# Designing an antibody Fv against an Actinomycetes ester cyclase

The binder covers a patch of strands and adjoining loops on an ester cyclase from Actinomycetes. Small residues, including glycine, alanine and threonine, lie among charged arginines and aspartates, so the surface offers both backbone and side chains as partners. All structures and binding outcomes here come from computation, not experiment.

Target sequence: MGASDLSDRYRTYISRCNARRFDELREFVAPDVVASETAEGIDNYIAGIEAVVTGFADYRWDLQHLLVDGTWIAARLLGSGTHTGPFRGIAATGRAVRVQELAMYRTEGGMITRCWGDLGATLRDELVSGDGSRGRSTLRG

Starting Fv: VH: QVQLVQSGAEVKKPGASVKVSCKAFGYTFTGHLLHWVRQAPGQGLEWVGWILPSEGETNYAQKFQGRVTMTRDTSISTAYMELSRLRSDDTAVYYCARIRTGWSGEDIWGQGTMVTVSS VL: DIQMTQSPSSVSASVGDRVTIACRASESVDDFLNWYQQRPGKAPQLLIYAADKLQSGVPSRFSGSGSGTDFTLTINSLQPEDFATYYCQQNKDGRLTFGGGTKLEIK

Structure prediction before any mutation:
Amino acid sequence: MGASDLSDRYRTYISRCNARRFDELREFVAPDVVASETAEGIDNYIAGIEAVVTGFADYRWDLQHLLVDGTWIAARLLGSGTHTGPFRGIAATGRAVRVQELAMYRTEGGMITRCWGDLGATLRDELVSGDGSRGRSTLRG
Amino acid sequence: QVQLVQSGAEVKKPGASVKVSCKAFGYTFTGHLLHWVRQAPGQGLEWVGWILPSEGETNYAQKFQGRVTMTRDTSISTAYMELSRLRSDDTAVYYCARIRTGWSGEDIWGQGTMVTVSS
Amino acid sequence: DIQMTQSPSSVSASVGDRVTIACRASESVDDFLNWYQQRPGKAPQLLIYAADKLQSGVPSRFSGSGSGTDFTLTINSLQPEDFATYYCQQNKDGRLTFGGGTKLEIK
Repeated sequence: MGASDLSDRYRTYISRCNARRFDELREFVAPDVVASETAEGIDNYIAGIEAVVTGFADYRWDLQHLLVDGTWIAARLLGSGTHTGPFRGIAATGRAVRVQELAMYRTEGGMITRCWGDLGATLRDELVSGDGSRGRSTLRG
Repeated sequence: QVQLVQSGAEVKKPGASVKVSCKAFGYTFTGHLLHWVRQAPGQGLEWVGWILPSEGETNYAQKFQGRVTMTRDTSISTAYMELSRLRSDDTAVYYCARIRTGWSGEDIWGQGTMVTVSS
Repeated sequence: DIQMTQSPSSVSASVGDRVTIACRASESVDDFLNWYQQRPGKAPQLLIYAADKLQSGVPSRFSGSGSGTDFTLTINSLQPEDFATYYCQQNKDGRLTFGGGTKLEIK
């Protein structure tokens, strides 16, 4: 898969997330995907994304930078939303969140098989910190 | 196309209650907080509270605790603010607003509802 | 609640002038600060969000700066339509608070 094809596929993947067309993510993500924040498998991967929009119904992923090297994707996204639903044990607070997401993916045959990202943890930290002052999401293992 | 349309002006006596409505058009009503903000004649803007239309949860400014009730009817995309035990210093224009919270999105205010409290 | 203090409460200026309005929060609001313009009889209109980001459709003569507790709205080369009242507003804690306003009057 060429770099421009993988880049186009990733941009489409983000577009589907923003459109809440989550069943279509199966076109981009392998059935046995391993991700840092969810249990193995595409159903759990999708449920993790759905949990974000359940907590933040207006959440948007704004892709800023995209790097492709062979089968690797690295992306920087700006995310934003309002805490209007339950999220990781926290009832709606009405707080605005604005976060940076740095994510890395490995692909096979144009399908995401591995994802390293910490969006869920970053959003929870924004809600519990009380100070929100650090402003940026950081990579976490 | 996206807008908030409020009910008309009200004249009330001290001790009465008033209920102002705010109907949303052109966006997903349940996906955004709706704020209420008031402004007395010649004065600044004062936050009254918000309602979460999806669940009906509310958060009120301390000053209005015990006197304000915010509700909604999601079937008609309409929010309501009721203020009880009115005093002359509750005379104000009452706005509903969707406040911008993200890197993208809209900031939308209703046209305002004048509530006059006088004997 | 977070207190927002605005200064000055009023300012007289001429078309073409540069005006600076200050806003101070009682505790850090990071960059969760908006600036609004309000003309008499009208609802407030958003000028600046996230402390320094210009709302779509707002002329570039408006700019915002600051973070934490101290914020500034600057209007370069005032135009006749800029004579209005300006408010800062924080939204960090899910509870809005507004500054007291700054009335900008024609000299």

Binder residues carry H: or L: for the heavy or light chain, and target residues have no prefix. Numbering is sequential along each chain. Each trial modifies the parent, the best design so far.

## Trial 1: H to A at position H:32

Changing H to A at position H:32 makes the design underperform the parent badly in silico. In CDR-H1, H:H32 rests against D58, whereas the variant has no reliable predicted placement. Alanine lacks the polar ring, which this parent may need to hold its orientation. The parent stays.

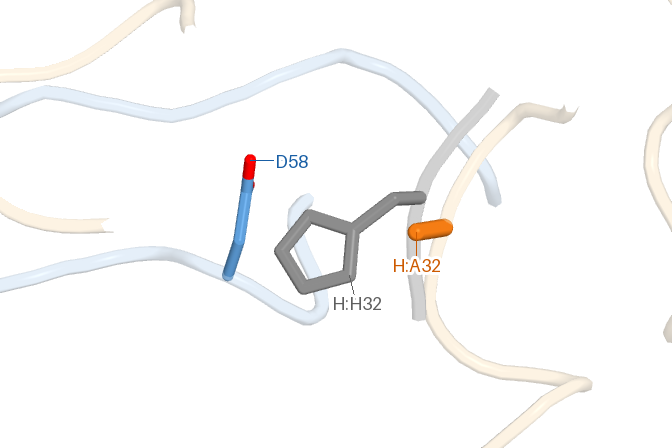
H to A at position H:32 near D58, with the old side chain gray, the new one orange and the target blue. Dashes in these pictures mark polar contacts in a single prediction; the text counts only contacts that most of the models share.

## Trial 2: E to W at position H:57, K to Q at position L:92

With E to W at position H:57 and K to Q at position L:92, the design greatly underperforms in silico. In the parent, H:E57 grazes A92 and the backbone of L:K92 hydrogen-bonds to R95. The variant cannot be placed reliably, and neither change can be singled out. Both are dropped.

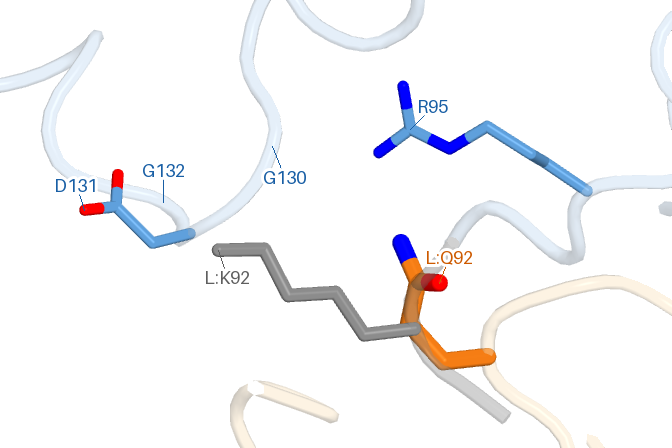
K to Q at position L:92, with R95 and G130 to G132.

## Trial 3: W to N at position H:103

The change from W to N at position H:103 underperforms in silico. This CDR-H3 tryptophan lies across L78, G79, S80 and R98, and hydrogen-bonds to the backbone of G79. Asparagine yields no dependable complex, plausibly because a small amide cannot cover the strand as an indole does. Tryptophan stays.

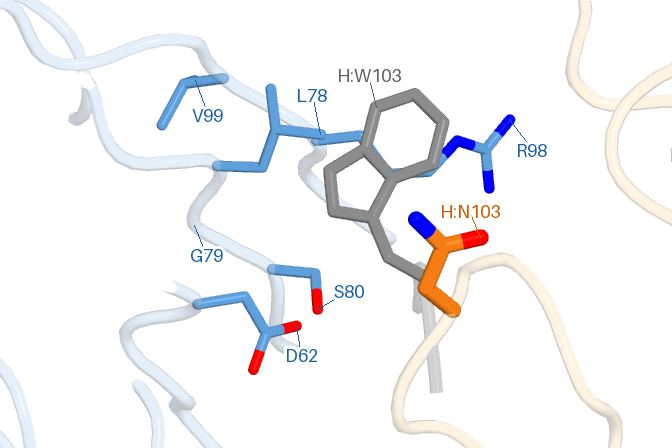
W to N at position H:103, overlaid on the parent's pose beside L78, G79, S80 and R98.

## Trial 4: D to M at position L:93

Changing D to M at position L:93 gives a design that outperforms the parent in silico. Aspartate only brushes R95, while methionine packs against it, perhaps because a flexible nonpolar chain suits arginine's aliphatic stem. Nearby in CDR-L3, L:K92 and L:G94 gain main-chain hydrogen bonds with A96 and G94, respectively. The heavy chain loses some contacts, including the hydrogen bond from H:T101 to T82. The methionine is carried forward.

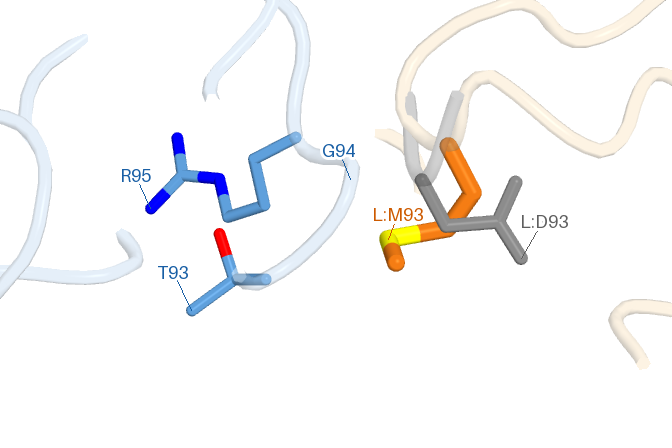
D to M at position L:93 beside T93, G94 and R95, with the old binder overlaid on the new pose.

## Trial 5: L to Y at position H:33

In silico, L to Y at position H:33 underperforms by a wide margin. Leucine sits against T82, and with tyrosine the prediction finds no convincing arrangement. The site may be closely fitted to leucine's size and shape. The parent is retained.

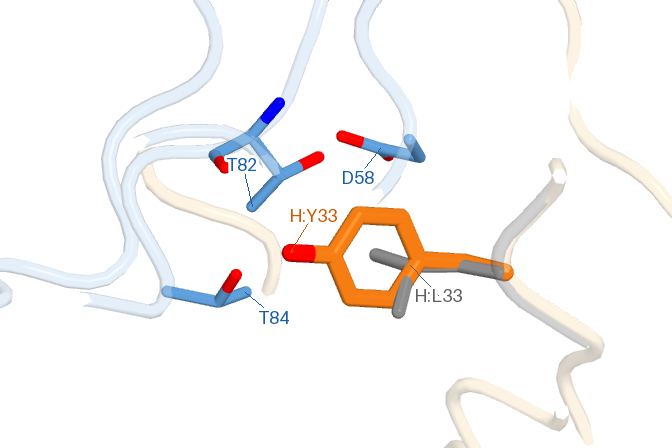
L to Y at position H:33, overlaid on the parent's pose near D58, T82 and T84.

## Trial 6: L to I at position H:52, G to D at position H:105

Together, L to I at position H:52 and G to D at position H:105 outperform the parent in silico. The binder shifts, and H:I52 meets T84 where leucine met A57. Packing returns between H:H32 and D58, H:W50 and G94, and H:T101 and A96, while the newly gained CDR-L3 main-chain bonds disappear. H:D105 comes near D58, normally an unfavorable pairing of like charges. The benefit may lie in the overall repositioning, and both changes are kept.

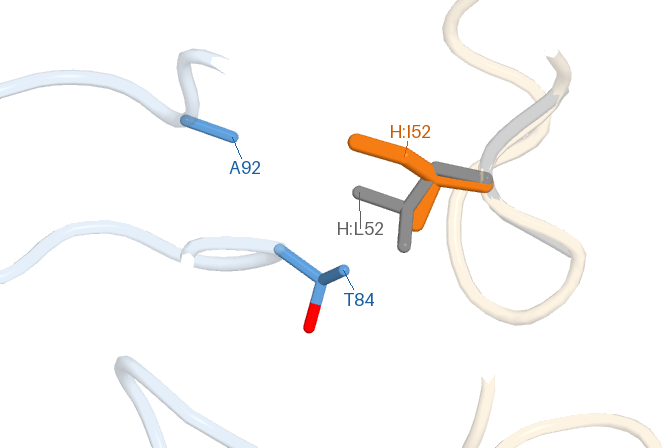
L to I at position H:52 near T84 and A92, with the old binder overlaid on the new pose.

## Trial 7: W to K at position H:50

The variant with W to K at position H:50 strongly underperforms in silico. Tryptophan covers T93 and G94, but lysine leaves the binder without a trustworthy placement. A flat ring probably suits this glycine-containing stretch better than a flexible charged chain does. The change is discarded.

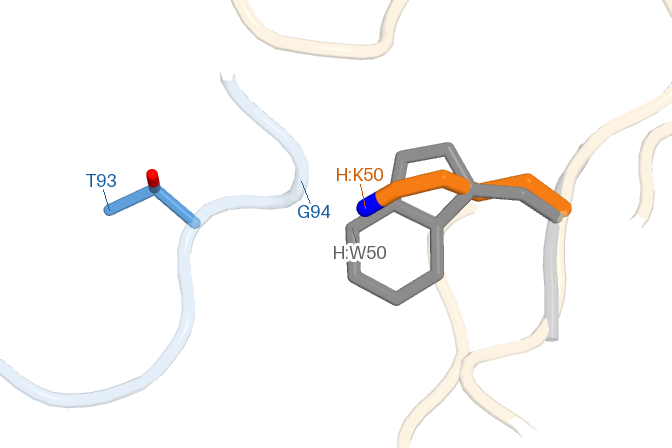
W to K at position H:50, overlaid on the parent's pose beside T93 and G94.

## Trial 8: D to Y at position L:30

With D to Y at position L:30, the design underperforms in silico. The parent's aspartate has no persistent target partner, whereas tyrosine leans on D131. The contacts do not explain the decline, but they show that added contact need not help. Aspartate remains.

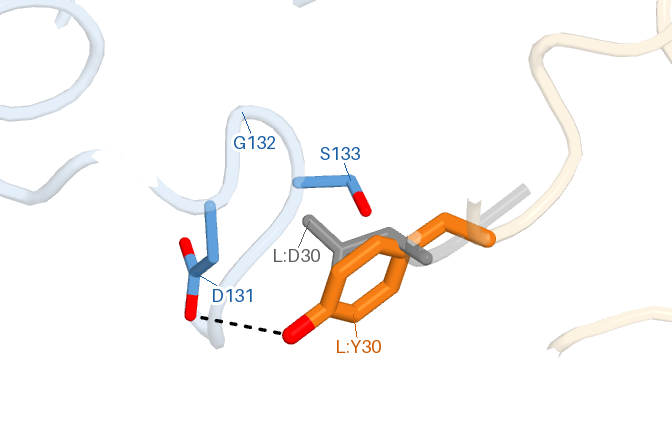
D to Y at position L:30, with D131, G132 and S133.

## Trial 9: L to M at position H:33, F to Q at position L:32

Combining L to M at position H:33 with F to Q at position L:32 underperforms severely in silico. In the parent, H:L33 contacts T82 and T84, and L:F32 lies against A96 and R98. No reliable complex emerges for the variant. Losing either the branched side chain or the aromatic face could be responsible, and neither change is kept.

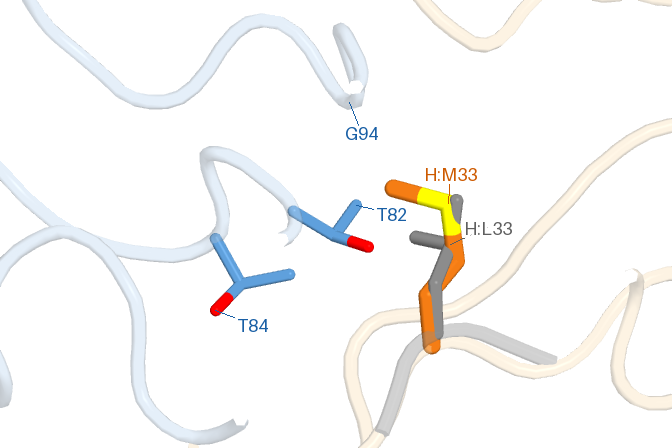
L to M at position H:33, overlaid on the parent's pose near T82, T84 and G94.

## Trial 10: T to L at position H:101

The change from T to L at position H:101 outperforms the parent in silico. Leucine preserves the packing against A96 and the backbone hydrogen bond to R98, and also reaches G81. A larger nonpolar group plausibly fills the space over these small residues. The binder moves: H:T28 meets A19, H:L33 meets D58, and H:H32 trades D58 for R60, while H:W50 and H:W103 lose packing against G94 and G79, respectively. This becomes the parent.

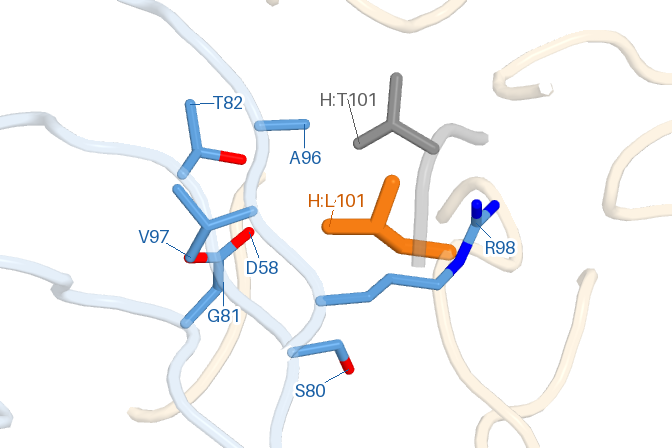
T to L at position H:101, with G81, T82, A96 and R98.

## Trial 11: G to D at position H:31, L to A at position H:33

In silico, G to D at position H:31 with L to A at position H:33 greatly underperforms. H:G31 skims R20, A57 and D58, and H:L33 rests on D58 and T82. The variant's placement is uncertain. Alanine may leave a gap, or aspartate may repel D58. The parent stands.

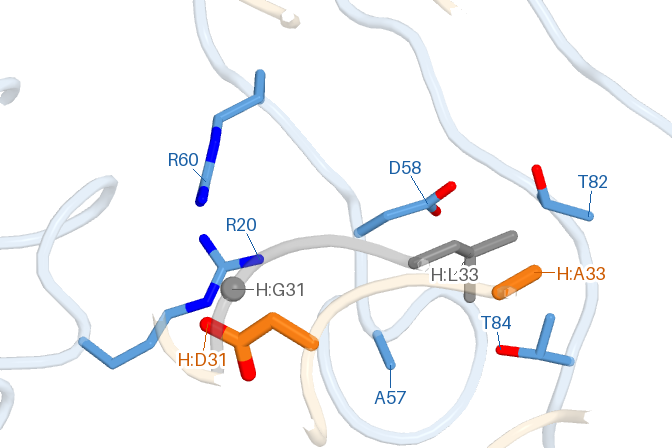
G to D at position H:31 and L to A at position H:33, with R20, A57, D58 and T82.

## Trial 12: L to K at position H:33, A to E at position L:50

Pairing L to K at position H:33 with A to E at position L:50 underperforms heavily in silico. Leucine's partners are D58 and T82, while L:A50 lightly touches R98. Although the new charges look complementary to D58 and R98, no credible complex is predicted. Stripping water from them may cost more than pairing returns. Both are dropped.

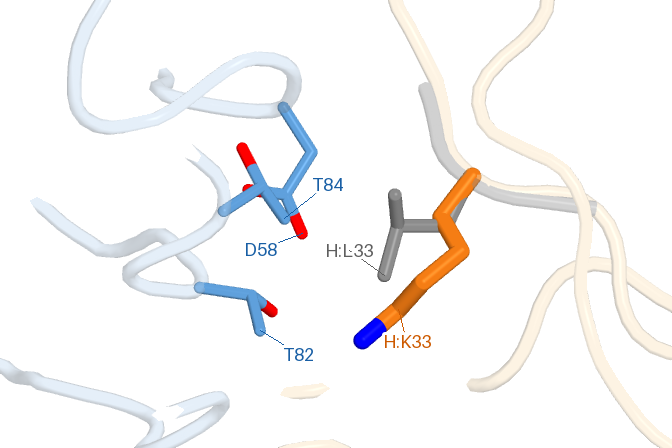
L to K at position H:33, overlaid on the parent's pose near D58, T82 and T84.

## Trial 13: H to A at position H:32, E to K at position H:57

With H to A at position H:32 and E to K at position H:57, the design outperforms the parent in silico. Alanine gives up histidine's packing against R60 and just grazes A57 and D58. Lysine donates a hydrogen bond to the backbone of T84, a residue glutamate scarcely reached, and H:I52 gains contact with A57. The same alanine is costly in trial 1, so either the lysine compensates or the altered parent depends less on histidine. Both changes are carried forward.

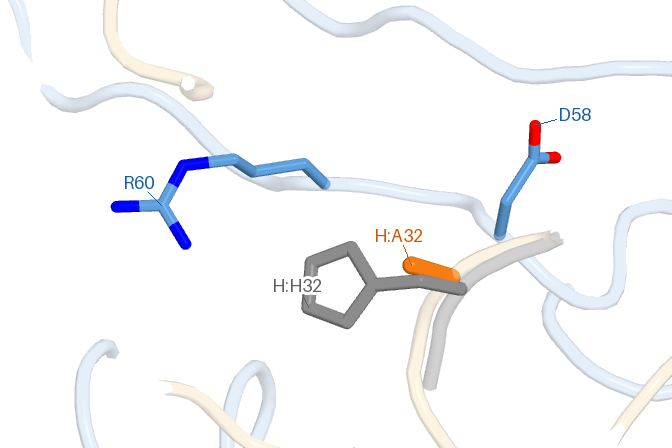
H to A at position H:32, with D58 and R60.

## Trial 14: S to R at position H:104, K to F at position L:92

Changing S to R at position H:104 and K to F at position L:92 underperforms sharply in silico. Serine hydrogen-bonds to R60 and D62. L:K92 pairs its backbone with that of A96, despite lying near the like-charged R95. The variant has no well-defined placement. Arginine might crowd and repel R60, but the phenylalanine could also contribute. The parent stays.

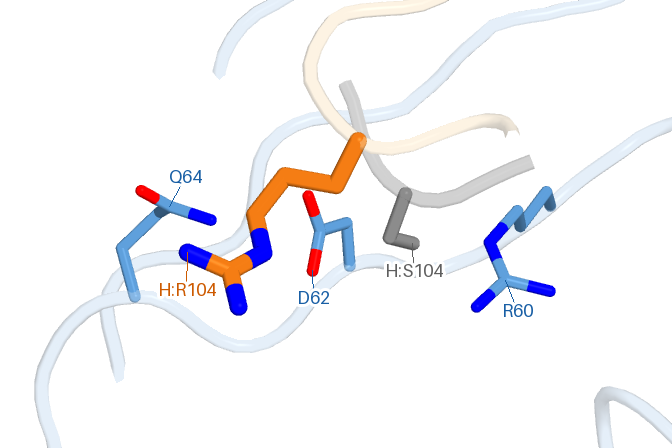
S to R at position H:104, with R60, D62 and Q64.

## Trial 15: G to D at position H:31, M to D at position L:93

The design with G to D at position H:31 and M to D at position L:93 underperforms by a large margin in silico. H:D31 gains packing against A57 and a main-chain bond with D58. However, L:D93 only brushes R95, where methionine covered G94 and R95. The binder shifts, gaining some contacts but losing those of H:T28 with A19, H:L33 with D58 and H:I52 with A57. Trial 4 suggests that removing methionine contributes, though it is not isolated here. Neither change is kept.

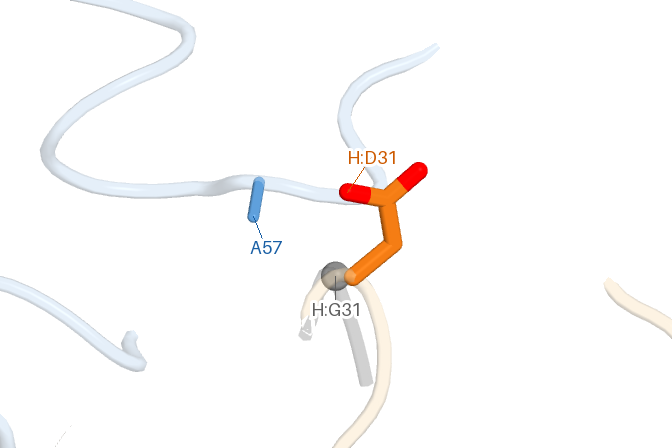
G to D at position H:31 beside A57, with the old binder overlaid on the new pose.

## The resulting design

The best design comes from trial 13 and far outperforms the starting Fv in silico. Its new residues are H:A32, H:I52, H:K57, H:L101, H:D105 and L:M93, and its interface is predicted with confidence.

Final Fv: VH: QVQLVQSGAEVKKPGASVKVSCKAFGYTFTGALLHWVRQAPGQGLEWVGWIIPSEGKTNYAQKFQGRVTMTRDTSISTAYMELSRLRSDDTAVYYCARIRLGWSDEDIWGQGTMVTVSS VL: DIQMTQSPSSVSASVGDRVTIACRASESVDDFLNWYQQRPGKAPQLLIYAADKLQSGVPSRFSGSGSGTDFTLTINSLQPEDFATYYCQQNKMGRLTFGGGTKLEIK

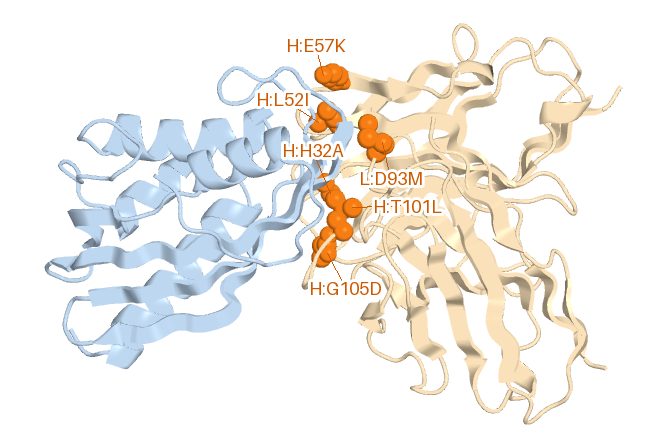
The final complex, with the target pale blue, the binder pale orange and side chains that differ from the start as orange spheres.

## What this target wants from a binder

The predictions favor nonpolar side chains over the target's strands. The clearest cases, each tested alone, are leucine at H:101 over G81 and A96, methionine at L:93 along G94 and R95, tryptophan at H:103 on L78, and leucine at H:33 against T82. Tryptophan is also preferred to lysine at H:50, although its G94 contact varies with the pose.

Paired changes give less direct support for phenylalanine at L:32, isoleucine at H:52, lysine at H:57 reaching the T84 backbone, and a small hydroxyl at H:104 beside R60 and D62. The modelled interface also holds a salt bridge from L:D31 to R98 and main-chain bonds from CDR-L3.

The predictions disfavor replacing the nonpolar anchors with polar or charged residues, and every variant that alters H:33 fares much worse. Neither an apparent charge match nor an extra contact guarantees a predicted gain, so each change is best judged in the context of its own parent.